Student: The target is a rhodanese domain-containing protein from Coprobacillaceae: MLFGKKDIIKSKEINEAYKEFEEDTSIILLCVDEQVTFDECHPVGAQCFPLRIIEDEAKKMLDKDLKYYVYALRKGTSYTAAKKLVKLGYDAYDLGSSIPFRGPEEGFHKKNRKKRKK

The starting binder is an antibody Fv, numbered sequentially along each chain: VH: EVQLVQSGAEVKKPGESLKISCKGSGYNFARLEVGWVRQMPGKGLEWMGDILPRISKTTYSEKFKVQVTISADKSISTAYLQWSSLKASDTAMYYCARLSSGSIGTNNIHMQYWGQGTLVTVSS VL: DIVMTQTPLSLSVTPGQPASISCRSSQSLVDFLGNTALHWYLQKPGQSPQLLIYKASLRQSGVPDRFSGSGSGTDFTLKISRVEAEDVGVYYCSQSLQLPYTFGQGTKVEIK

Where do they meet?

Tutor: The structures and all effects on binding come from computational prediction, not measurement. Heavy-chain CDR-H3 lies along the target strand around C48, pairing backbone to backbone. Heavy-chain CDR-H1 reaches the target stretch from F21 to I27, while the light chain meets target Q35, D39, M61 and F108.

Student: What happens with heavy-chain S101N and Q112S together?

Tutor: This mutant ranks lower, so the parent sequence stays. In CDR-H3, S101 hydrogen-bonds to the backbone of target G45. Asparagine bonds to target H42 instead and rests against F38 and G45. Serine at heavy-chain 112 gives up a faint contact with target E106. Losing the backbone bond may matter, but the two mutations cannot be separated here.

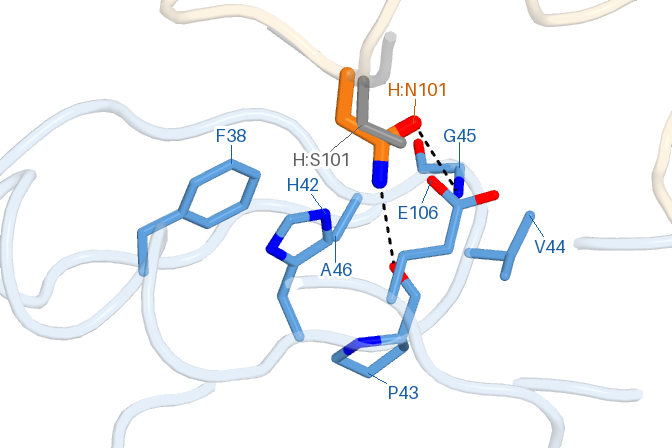
Heavy-chain S101N near target F38, H42 and G45, with the old side chain gray, the new one orange and target residues blue. Here and below, any dashes link polar atoms that lie close in one sampled model; the text counts only contacts that most of the models share.

Student: And heavy-chain R98H?

Tutor: It is predicted to impair binding and is dropped. R98, at the base of CDR-H3, forms a salt bridge with target E106, whereas histidine makes no lasting contact. Shorter and mostly uncharged, it probably lacks both the reach and the charge for that glutamate.

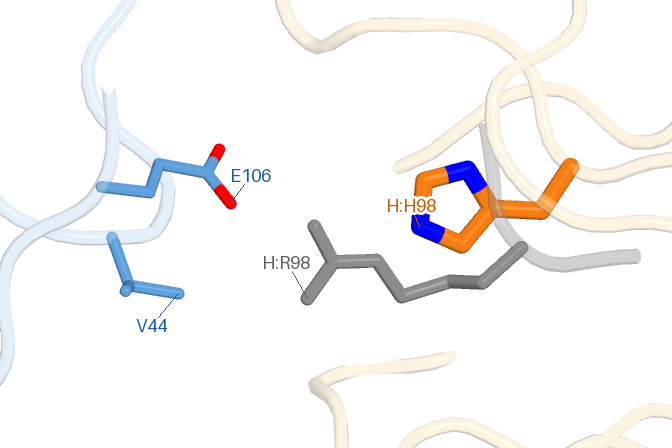
Heavy-chain R98H with target V44 and E106.

Student: How does heavy-chain S103H fare?

Tutor: It ranks lower than the parent sequence. This CDR-H3 serine touches target C48 and hydrogen-bonds to Q35. Histidine lies against target C48 and F49 but leaves Q35, which suggests that the ring's new contact does not repay the one it abandons.

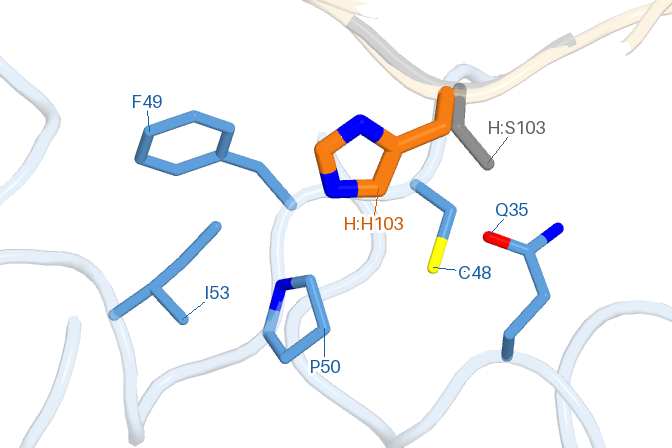
Heavy-chain S103H beside target Q35, C48 and F49.

Student: What about heavy-chain L32F?

Tutor: Binding is predicted to improve, and L32F joins the parent sequence. The CDR-H1 leucine only grazes target V44 and G45, while phenylalanine settles against G45. Glycine leaves its backbone exposed, plausibly a good seat for a flat ring. Meanwhile, heavy-chain S101 moves its backbone hydrogen bond from target G45 to A46, and light-chain Y54 loses its bond to the backbone of target F108.

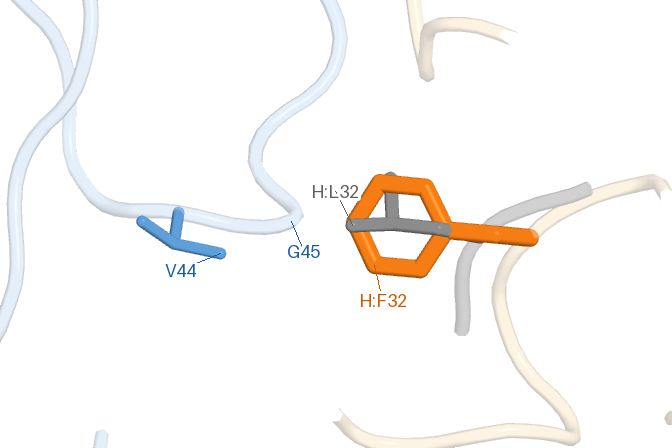
Heavy-chain L32F with target V44 and G45.

Student: Suppose heavy-chain R31H comes with heavy-chain H110Y?

Tutor: The pair ranks lower, and neither is kept. In CDR-H1, R31 hydrogen-bonds to the backbone of target F21, D24 and I27. Histidine loses those bonds and leans on target F21, V44 and G45. The binder also shifts, and heavy-chain N28, S101 and S103 lose hydrogen bonds. Heavy-chain 110 has no stable target contact with either residue, so R31H is the likelier cause, though it is not isolated.

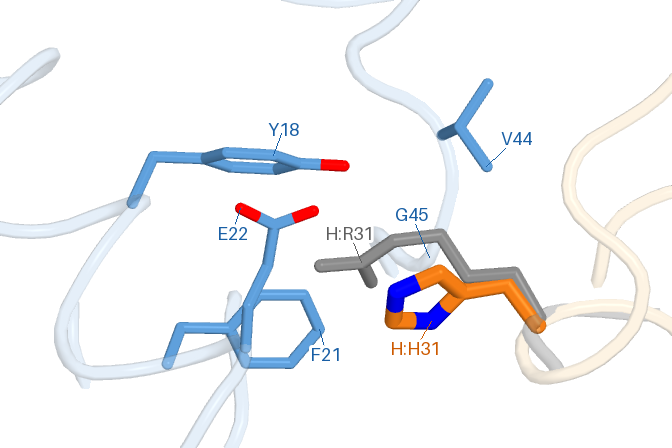
Heavy-chain R31H near target F21, V44 and G45, with the old binder overlaid on the new pose.

Student: What do heavy-chain N28L and R54S do?

Tutor: The ranking is essentially unchanged, so the parent sequence stands. In CDR-H1, leucine trades asparagine's hydrogen bond to the target E22 backbone for packing against F21 and E22. In CDR-H2, serine touches target T25 as arginine does. Both positions may be tolerant, or their effects may cancel.

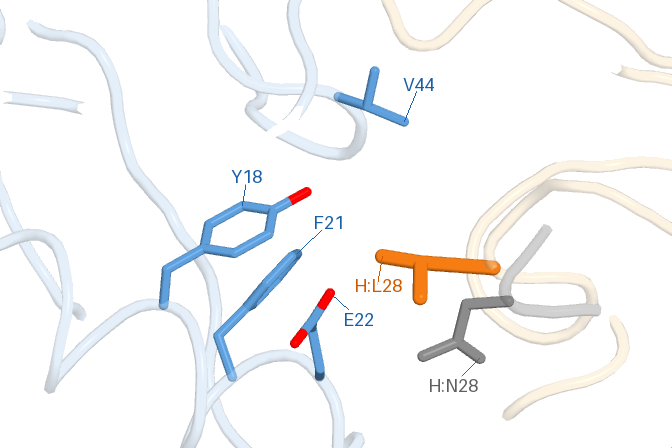
Heavy-chain N28L beside target F21 and E22.

Student: And heavy-chain R31Q alone?

Tutor: It is predicted to impair binding severely. Glutamine keeps the contact and backbone bond with target F21, but loses the bonds to D24 and I27 and the contact with T25. Arginine's long side chain ends in a broad hydrogen-bond donor group, apparently spanning backbone carbonyls that glutamine cannot bridge. R31 stays.

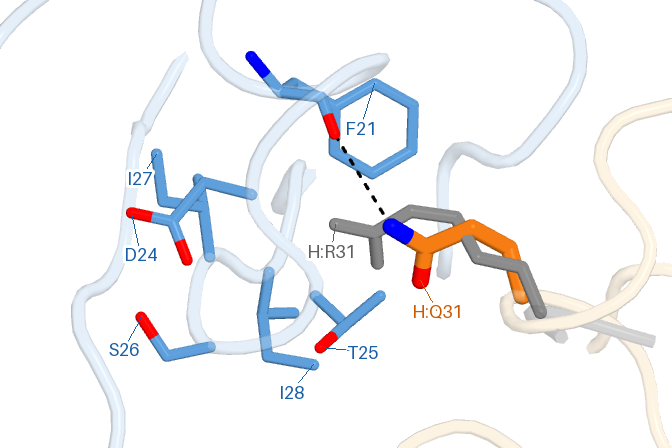
Heavy-chain R31Q with target F21, D24, T25 and I27.

Student: How about heavy-chain R31H paired with heavy-chain Q112M?

Tutor: This mutant ranks far lower and is discarded. Histidine again loses arginine's backbone bonds, this time resting on target E22, while methionine lies against target E106. New packing appears elsewhere, but heavy-chain N28 and S101 lose hydrogen bonds and light-chain L58 leaves target D39. Given R31Q, the missing arginine is the main suspect.

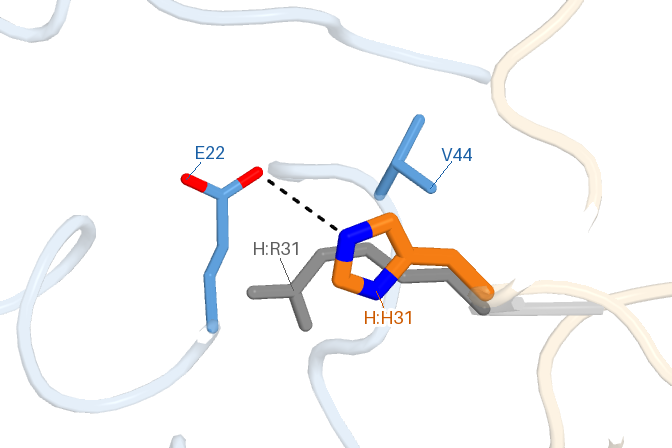
Heavy-chain R31H near target E22 and V44, with the old binder overlaid on the new pose.

Student: What does light-chain L58V do?

Tutor: It ranks far lower, so leucine remains. In CDR-L2, L58 touches both target D39 and F108, while the shorter valine reaches only F108. Light-chain L33 gains a contact with target P50. Leucine may help shelter the salt bridge between light-chain K55 and target D39, but the contacts hardly explain so large a drop.

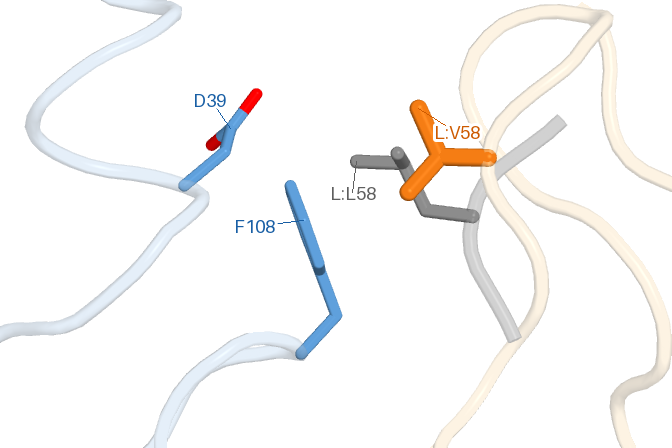
Light-chain L58V with target D39 and F108.

Student: And heavy-chain Q112M by itself?

Tutor: Predicted binding holds level, and the mutation is not adopted. Glutamine and methionine both merely brush target E106 from this CDR-H3 position. That strengthens the case against R31H in the earlier pairing.

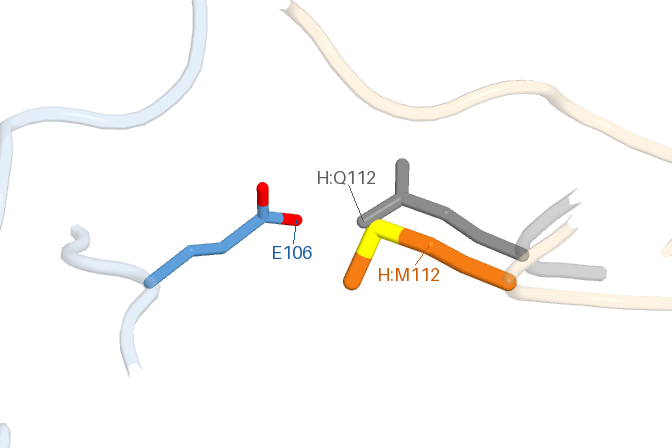
Heavy-chain Q112M beside target E106.

Student: What comes of heavy-chain I104F?

Tutor: It is predicted to impair binding, so isoleucine stays. This CDR-H3 residue nestles among target L30, Q47, F49, M61 and L62, a largely hydrophobic patch. Phenylalanine keeps the backbone bond with target C48 and gains I28, but loses M61. A rigid ring may fit this patch less well than a compact, branched side chain.

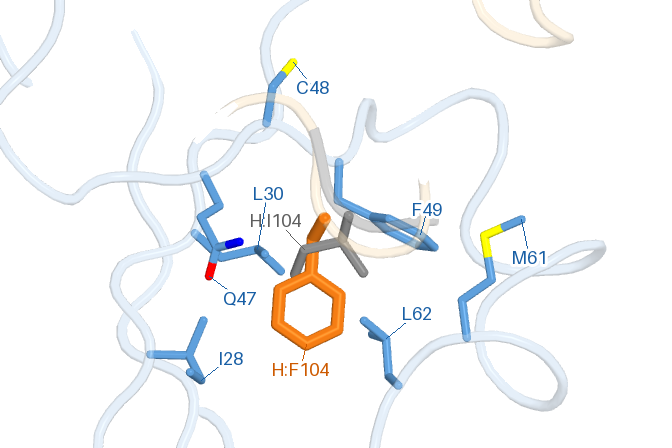
Heavy-chain I104F among target I28, L30, F49, M61 and L62.

Student: How does light-chain N35S compare?

Tutor: It ranks higher and enters the parent sequence. The CDR-L1 asparagine presses against target Q35 and hydrogen-bonds to it, whereas serine scarcely reaches it. The contacts do not explain the gain, although a smaller side chain might ease crowding.

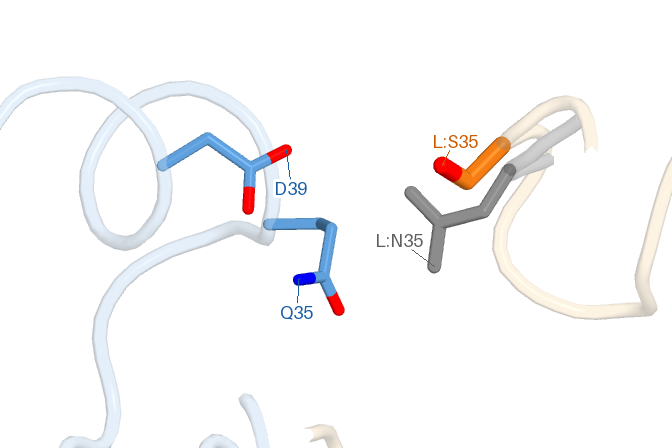
Light-chain N35S with target Q35 and D39.

Student: What does heavy-chain Q112M do on this new background?

Tutor: It again ranks about the same and is left out. Either side chain only skims target E106, so the position seems peripheral.

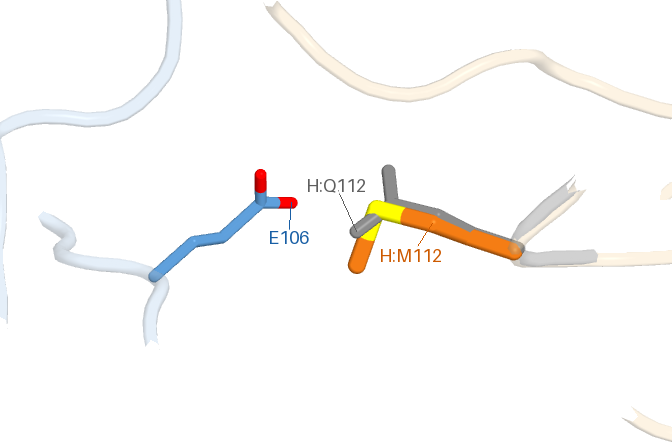
Heavy-chain Q112M near target E106.

Student: And heavy-chain S103V with heavy-chain I109Y?

Tutor: Together they are predicted to improve binding, and both are kept. Valine replaces serine's hydrogen bond to target Q35 with packing and still touches C48. Tyrosine, also in CDR-H3, grazes target Q47, where isoleucine has no lasting contact. Light-chain S35 and K55 now hydrogen-bond to target Q35, perhaps satisfying its amide in serine's place. Heavy-chain S101 gains contact with target F38, while heavy-chain I104 loses target F49 and M61. Neither mutation can take the credit alone.

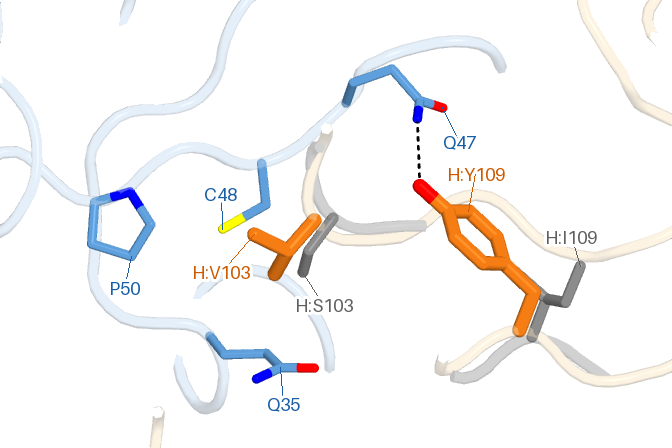
Heavy-chain S103V and I109Y with target Q35, Q47 and C48.

Student: Which design comes out best overall?

Tutor: The one carrying heavy-chain L32F, S103V and I109Y with light-chain N35S, which ranks far higher than the start and has a confidently predicted interface: VH: EVQLVQSGAEVKKPGESLKISCKGSGYNFARFEVGWVRQMPGKGLEWMGDILPRISKTTYSEKFKVQVTISADKSISTAYLQWSSLKASDTAMYYCARLSSGVIGTNNYHMQYWGQGTLVTVSS VL: DIVMTQTPLSLSVTPGQPASISCRSSQSLVDFLGSTALHWYLQKPGQSPQLLIYKASLRQSGVPDRFSGSGSGTDFTLKISRVEAEDVGVYYCSQSLQLPYTFGQGTKVEIK

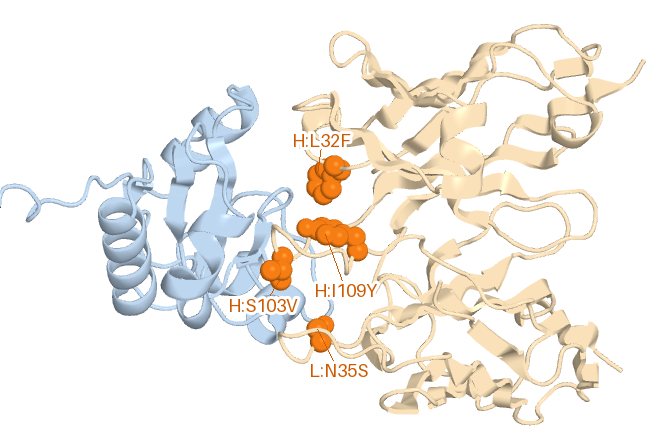
The whole final complex, with the target pale blue, the binder pale orange and side chains that differ from the start as orange spheres.

Student: So what does this target want from a binder?

Tutor: The predictions favor arginine at heavy-chain 31 for the target backbone at F21, D24 and I27, and at heavy-chain 98 for target E106. Heavy-chain G102 and I104 pair with the backbone of target C48, with isoleucine preferred on the neighboring hydrophobic patch. An aromatic ring suits heavy-chain 32, over target G45, and leucine suits light-chain 58, by target F108. Around target Q35, they favor compact residues: light-chain S35, and heavy-chain V103 in company with Y109.

They argue against replacing either arginine, shortening light-chain L58, or putting histidine at heavy-chain 103 or phenylalanine at 104. Heavy-chain S101 is probably worth keeping too, though that evidence comes from a double mutant.